The target is an AAA family ATPase from Streptomycetaceae.

Target sequence: MTSLTLPAGALCVLIGPPGSGKSTFARKHFKPTEVVSSDFCRALVADDENDQSATGDAFDLLHSITDKRLKRGRLTIIDATNLRAPDRAWLLDRARHRQRPPVAVLFDVPLTTVQAQNAGRDRVVPDHVVRKFHSLLPTVDQLHDEGWPTVHLASALTGPTR

Starting binder: MDPIERRLLREFRRLYAIARRYRGPYAPDSPDGLYDNPELLKTRSGRIYRIAYRLAELVWKPARAYRRARRAAAAR

Predicted complex (target, then binder):
Amino acid sequence: MTSLTLPAGALCVLIGPPGSGKSTFARKHFKPTEVVSSDFCRALVADDENDQSATGDAFDLLHSITDKRLKRGRLTIIDATNLRAPDRAWLLDRARHRQRPPVAVLFDVPLTTVQAQNAGRDRVVPDHVVRKFHSLLPTVDQLHDEGWPTVHLASALTGPTR
Amino acid sequence: MDPIERRLLREFRRLYAIARRYRGPYAPDSPDGLYDNPELLKTRSGRIYRIAYRLAELVWKPARAYRRARRAAAAR
Repeated sequence: MTSLTLPAGALCVLIGPPGSGKSTFARKHFKPTEVVSSDFCRALVADDENDQSATGDAFDLLHSITDKRLKRGRLTIIDATNLRAPDRAWLLDRARHRQRPPVAVLFDVPLTTVQAQNAGRDRVVPDHVVRKFHSLLPTVDQLHDEGWPTVHLASALTGPTR
Repeated sequence: MDPIERRLLREFRRLYAIARRYRGPYAPDSPDGLYDNPELLKTRSGRIYRIAYRLAELVWKPARAYRRARRAAAAR
């Protein structure tokens, strides 16, 4: 058992740049049907998870699935960068509207770590994009200020188990 | 919910929906892409997206601050 315990029907939002380990974390801890991934939504609408021209449709799908799962009280993990405040605000508003507990998991890895992990991926994101995304990382204090009652650091969740 | 907070949240939802509608195929997971992609700013759709998204953020900040102040007052 990991140190992460989520309330029933929680909305768990993963926050971090590409290459910060969000998808690996999601696969390790949750069922595939519980994870709503922007990359997977992009693949569903465009047959290519890297096709940025499909981003609008992919996020429409992600938001639709999320709202439907929250309506039904199903645990929902949002696997997307979530690095911009309005996008997090929408998710938080949806959780509150549906009366489901919101939880944030922050992947605040050093830039050098993200650059190294990105370089080892099958699909490498350009470095200037990696730097841009990393510069958008919120702090734990900023997330609490936004109204997230529960914020976890991903590094604390992947520590030694008992 | 306070009537002012309710109105601000309603405006946030409306503005965010407009931003989603006008995001277009060139606005990836980084909404800042519009500020970094001048071709998107040359179209009416891209300009509407940029304005709606920024306004949604600006409305969200006071709604959050108002809610926080109200909760602090209630806790006294």

All structures and rankings here are computed predictions, not measurements of binding.

Q: Trial 1 makes R64→L in the binder's fourth helix, where arginine lies against target D145 and E146 and forms a salt bridge with D145. What happens?

A: The ranking is about the same, so the starting binder remains the working design. Leucine keeps only the E146 contact. The bridge seems dispensable, perhaps because binder R68 also pairs with D145.

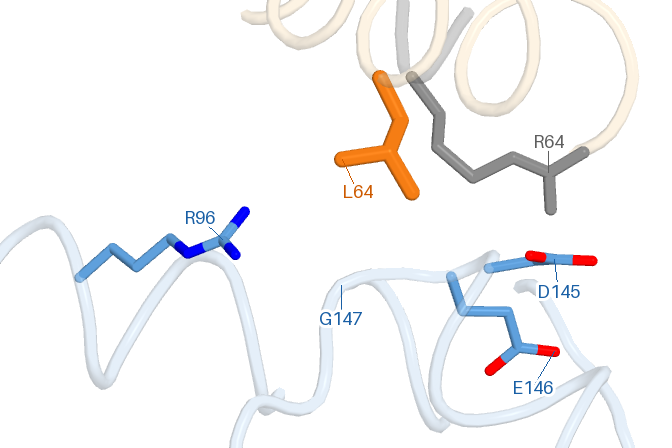
R64→L near target D145 and E146, with the old side chain gray, the new one orange and target residues blue. Throughout, dashed lines are the polar contacts of just the one model drawn; the text goes by what most predictions agree on, which may be fewer bonds.

Q: Binder R20, in the first helix, bridges to target D60 and hydrogen-bonds to H63. How does R20→I fare in trial 2?

A: It ranks level with the working design and is not kept. Isoleucine rests against both target residues, so nonpolar contact may make up for the lost polar bonds.

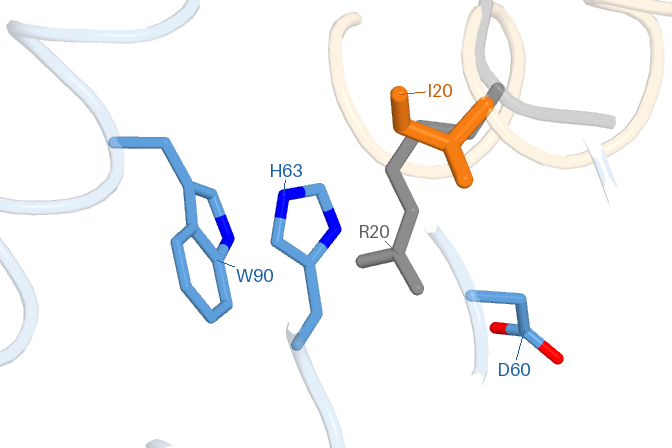
R20→I beside target D60 and H63.

Q: Trial 3 makes D29→E in a binder loop. The aspartate pairs with target R42, touches F59 and sits near the like-charged D39. What does a longer acid do?

A: The ranking hardly moves, and D29 stays. Glutamate swaps the salt bridge for a hydrogen bond to target S38 and remains near D39, apparently an even trade.

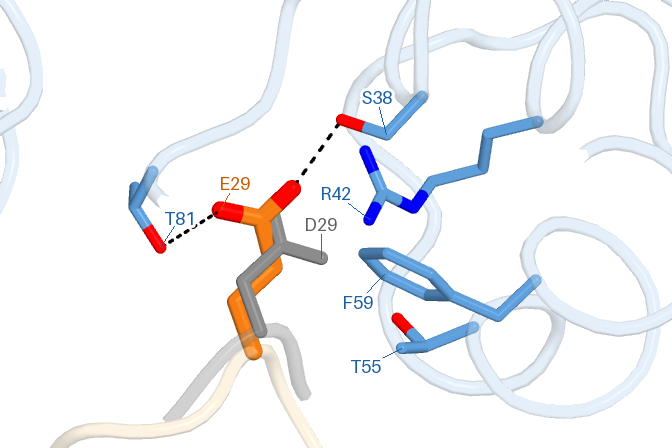
D29→E among target S38, R42 and F59.

Q: Binder loop residue R23 forms a salt bridge with target D87. What follows from R23→H in trial 4?

A: The variant ranks about the same and is set aside. Histidine hydrogen-bonds to the backbone of target G56, and binder D29 gains bonds to target T81, which may offset the lost bridge.

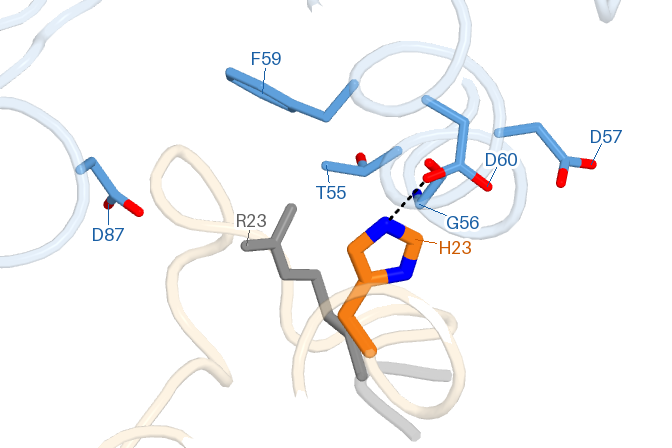
R23→H near target G56 and D87.

Q: Trial 5 makes Y16→I in the first helix. The tyrosine nestles among target H63, P86, D87 and W90 and hydrogen-bonds to D87. What is the result?

A: It ranks far lower, with no reliable placement on the target, and Y16 stays. Isoleucine is hydrophobic but probably cannot replace the ring's broad face or the hydroxyl's reach.

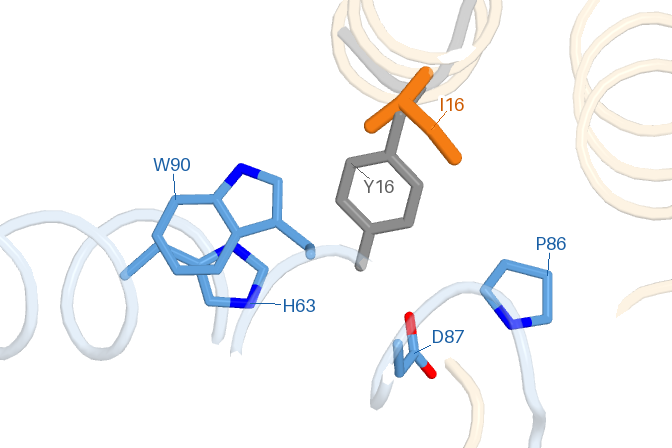
Y16→I with target H63, P86, D87 and W90.

Q: Trial 6 combines R13→S and E57→S. Binder R13, in the first helix, pairs with target D93 near the positive R94, while E57, in the fourth, touches target P86. How does the pair do?

A: It ranks lower and is dropped. S13 hydrogen-bonds to D93, and S57 only grazes P86. The lost salt bridge, the thinner packing or both could be responsible.

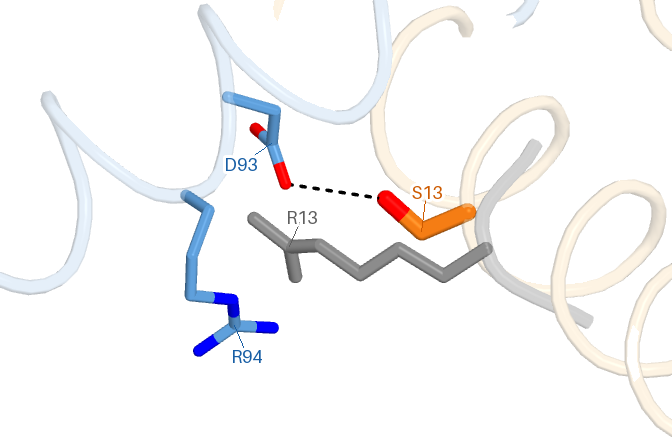
R13→S beside target D93 and R94.

Q: Trial 7 makes F12→Y and R23→K. Binder F12, in the first helix, sits against target P86, A89 and W90, and R23 pairs with D87. Where does this rank?

A: Far lower, and the predicted arrangement is uncertain, so neither mutation is kept. Position 23 tolerated histidine, which casts suspicion on the hydroxyl added in a nonpolar patch, but the two effects cannot be separated.

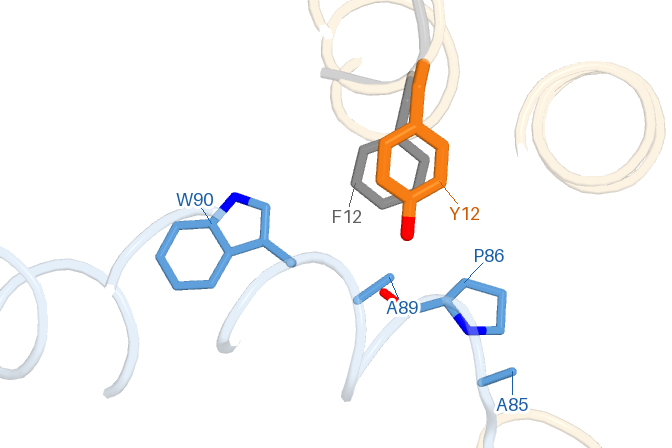
F12→Y, overlaid on the working design's pose, with target P86, A89 and W90.

Q: Trial 8 makes Y16→V, replacing the ring that meets target H63, P86, D87 and W90. How does valine do?

A: It ranks far lower and is discarded, with no dependable model of the complex. Like isoleucine, valine presumably leaves space unfilled, and it cannot hydrogen-bond to D87.

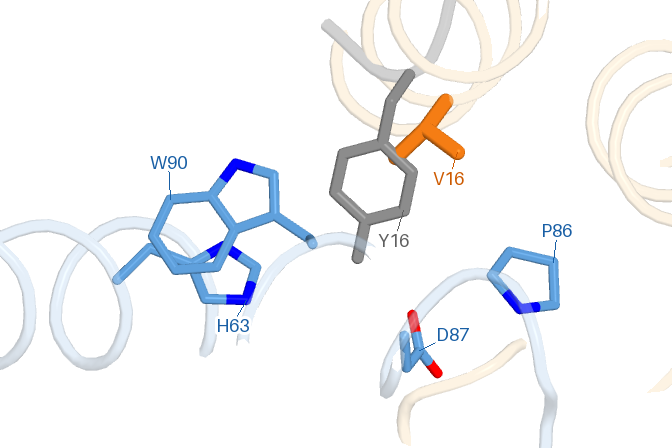
Y16→V with target H63, P86, D87 and W90.

Q: Trial 9 joins P28→H and Y53→W. Binder loop residue P28 just brushes target Q52. Y53, in the fourth helix, contacts target R84, P86 and D87 and hydrogen-bonds to D87. What happens?

A: The pair ranks far lower, finds no convincing position and is dropped. Tryptophan may be too bulky or lack a needed hydroxyl, though losing the proline could also disturb the loop.

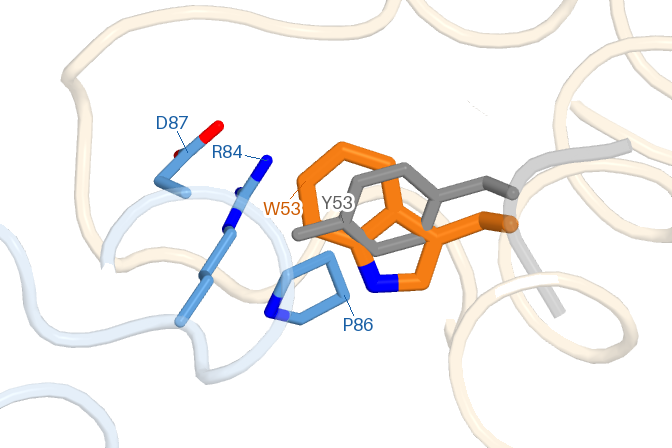
Y53→W beside target R84, P86 and D87.

Q: Binder E57 touches only target P86. What does E57→W do in trial 10?

A: This variant ranks higher and becomes the working design. Tryptophan spreads over target A85, P86 and E146. A large ring probably suits the nonpolar alanine and proline better than an acid does.

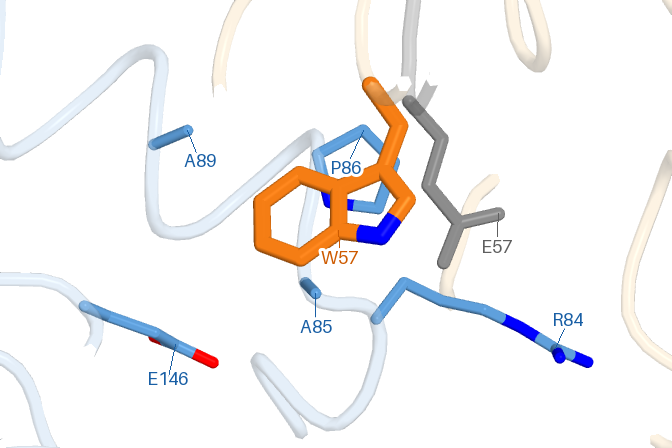
E57→W with target A85, P86 and E146.

Q: Trial 11 makes D32→E and W60→A. Binder D32, in the second helix, now has no consistent target contact, while W60, in the fourth, covers target A89, L92 and D93. What is the effect?

A: The design ranks lower, and both mutations are left behind. E32 finds no steady partner either, and alanine scarcely reaches A89. Lost tryptophan packing is the likelier cause, though it is not tested alone.

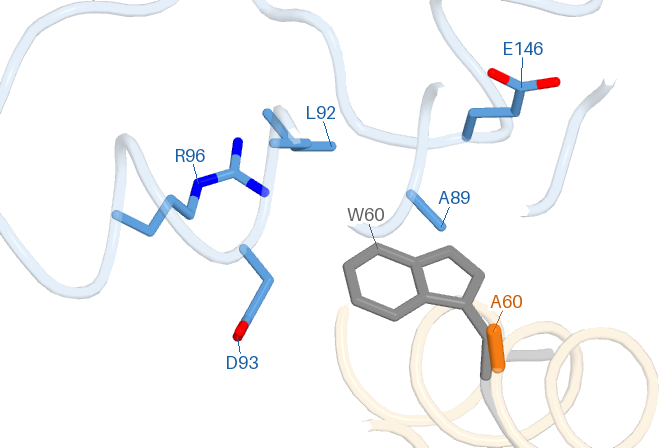
W60→A near target A89, L92 and D93.

Q: Binder P28 now lies against target F59 and D87. How does P28→S compare in trial 12?

A: The ranking is essentially unchanged, and proline stays. Serine touches target T55, while binder R23 picks up F59 and switches from D60 to D87. The loop seems able to compensate.

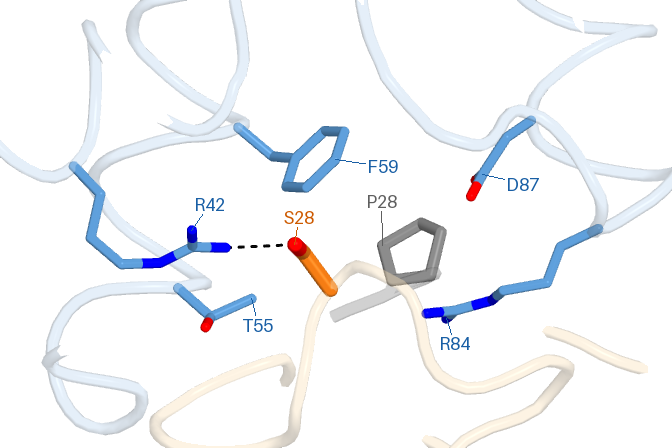
P28→S among target T55, F59 and D87.

Q: Trial 13 makes R13→F and R23→E. Binder R13 bridges to target D93, and R23 currently pairs with target D60 and bonds to the G56 backbone. What results?

A: The variant ranks far lower, with no trustworthy pose, and is dropped. Both mutations remove positive charges facing target acids, and glutamate may add repulsion. Their separate shares are unknown.

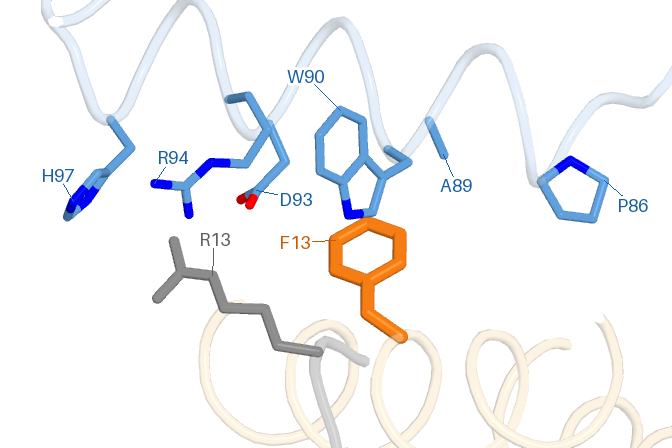
R13→F near target W90, D93 and R94.

Q: Trial 14 pairs R20→I with Y53→A. Binder R20 contacts target D60 and H63, and Y53 meets R84, P86 and D87. How does this go?

A: It ranks far lower and is not kept. Isoleucine still touches H63, but alanine makes only faint contact with P86. Since R20→I alone was neutral in the starting binder, losing the tyrosine's ring and D87 bond is the probable cause.

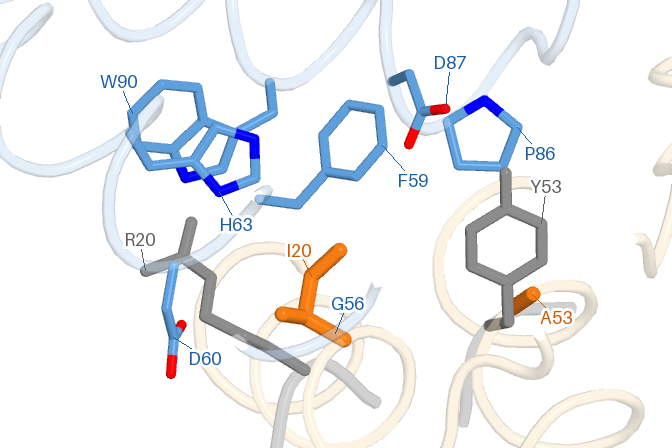
R20→I and Y53→A with target D60, H63, P86 and D87.

Q: Binder R64 now hydrogen-bonds to the backbone of target D145 and E146, touches G147 and lies near the positive R96. What does R64→H do in trial 15?

A: The ranking is higher, and H64 joins W57 in the working design. Histidine keeps both backbone bonds and, being mostly neutral, probably eases repulsion from R96. Leucine, earlier, also removed the charge but could not offer such bonds.

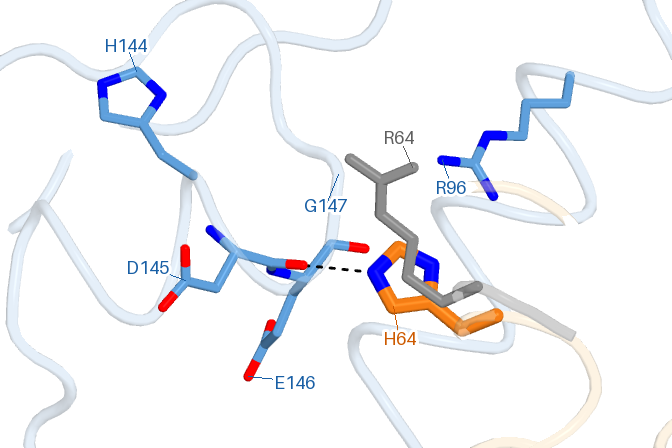
R64→H near target R96, D145 and E146.

Q: Trial 16 makes R20→K, where the binder's arginine pairs with target D60 and hydrogen-bonds to H63. Does the ranking move?

A: Not appreciably, so R20 stays. Lysine keeps the H63 bond, and binder R23 takes over the D60 bridge, which may explain the tolerance.

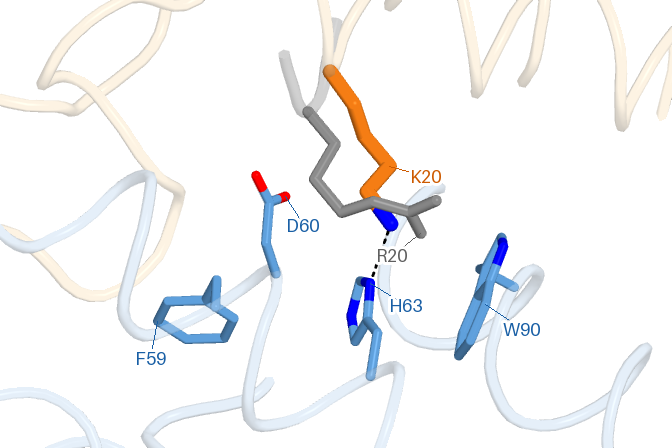
R20→K beside target D60 and H63.

Q: Trial 17 combines P25→G and R67→Y. Binder loop residue P25 touches target Q52 and S53, and R67, in the fourth helix, lies against the like-charged target R96. What happens?

A: The pair ranks higher, and both mutations enter the working design. The binder shifts on the target: G25 forms a backbone-to-backbone hydrogen bond with Q52, Y67 rests on R96, and binder R13 gains contact with target W90. Loop flexibility and relief of repulsion could each contribute.

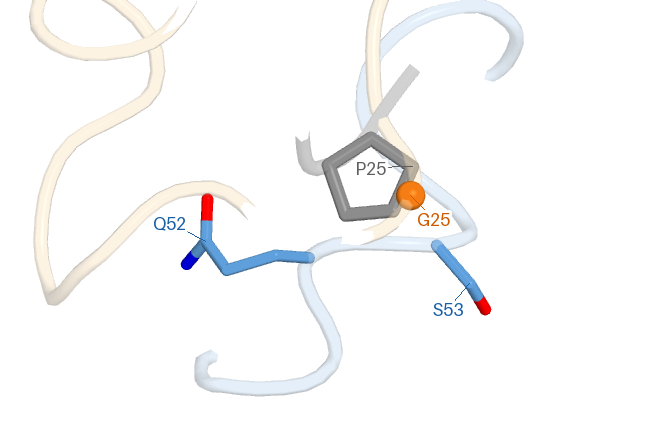
P25→G beside target Q52 and S53.

Q: Trial 18 makes Y53→T and W60→M. Binder Y53 touches target P86 and hydrogen-bonds to D87, while W60 contacts A89 and D93. How do these substitutes fare?

A: They rank far lower and are dropped. Threonine keeps only P86 and methionine only A89. Threonine's hydroxyl apparently cannot reach D87, but either lost ring could matter.

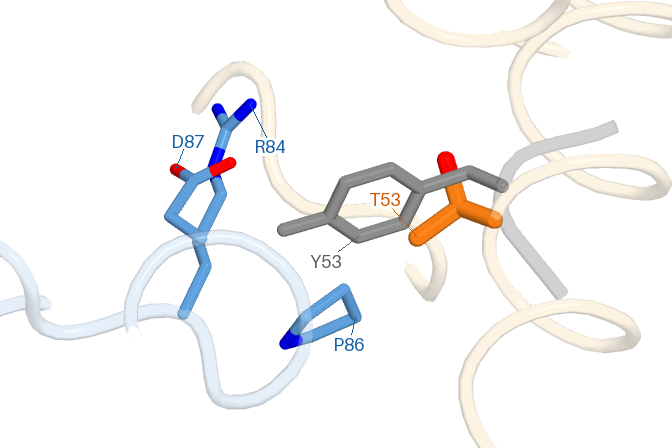
Y53→T near target R84, P86 and D87.

Q: Trial 19 makes Y16→D and G25→A. Binder Y16 contacts target H63, D87 and W90, and G25 bonds to the Q52 backbone. What is the outcome?

A: The variant ranks far lower, leaving the working design as it is. Aspartate touches only W90, and alanine has no lasting contact. Earlier results at position 16 point to the missing tyrosine, perhaps worsened by an acid near D87, though G25→A may contribute.

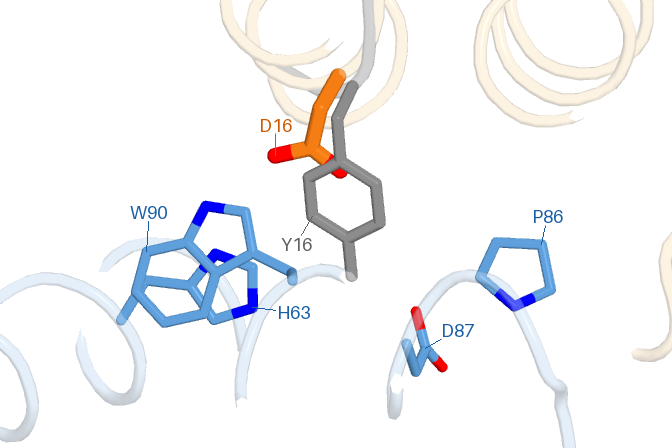
Y16→D with target H63, P86, D87 and W90.

The best design overall carries P25→G, E57→W, R64→H and R67→Y. It ranks far higher than the start, and its interface is predicted with confidence.

Final binder: MDPIERRLLREFRRLYAIARRYRGGYAPDSPDGLYDNPELLKTRSGRIYRIAYRLAWLVWKPAHAYYRARRAAAAR

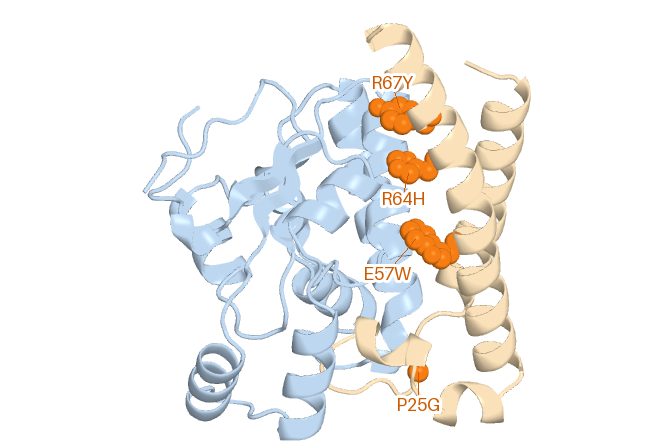
The final complex, with the target pale blue, the binder pale orange and side chains that differ from the start as orange spheres.

The predictions favor aromatic side chains along the target helix that runs from A85 to R96. Binder Y16 and Y53 each supply a ring and a hydrogen bond to target D87, W57 covers A85 and P86, and F12 and W60 meet A89. The evidence is most direct for Y16 and W57, since the others change only in paired mutations.

Around this core, the predictions favor keeping binder R13 opposite target D93, and placing largely uncharged rings near target R96, with H64 bonding to the D145 and E146 backbone. G25 is favored together with Y67. Binder positions 20, 23, 28 and 29 tolerate the single mutations tried. The changes to avoid are shrinking the central aromatics, replacing either core tyrosine and, less certainly, adding a hydroxyl at position 12 or an acid opposite target D60 and D87.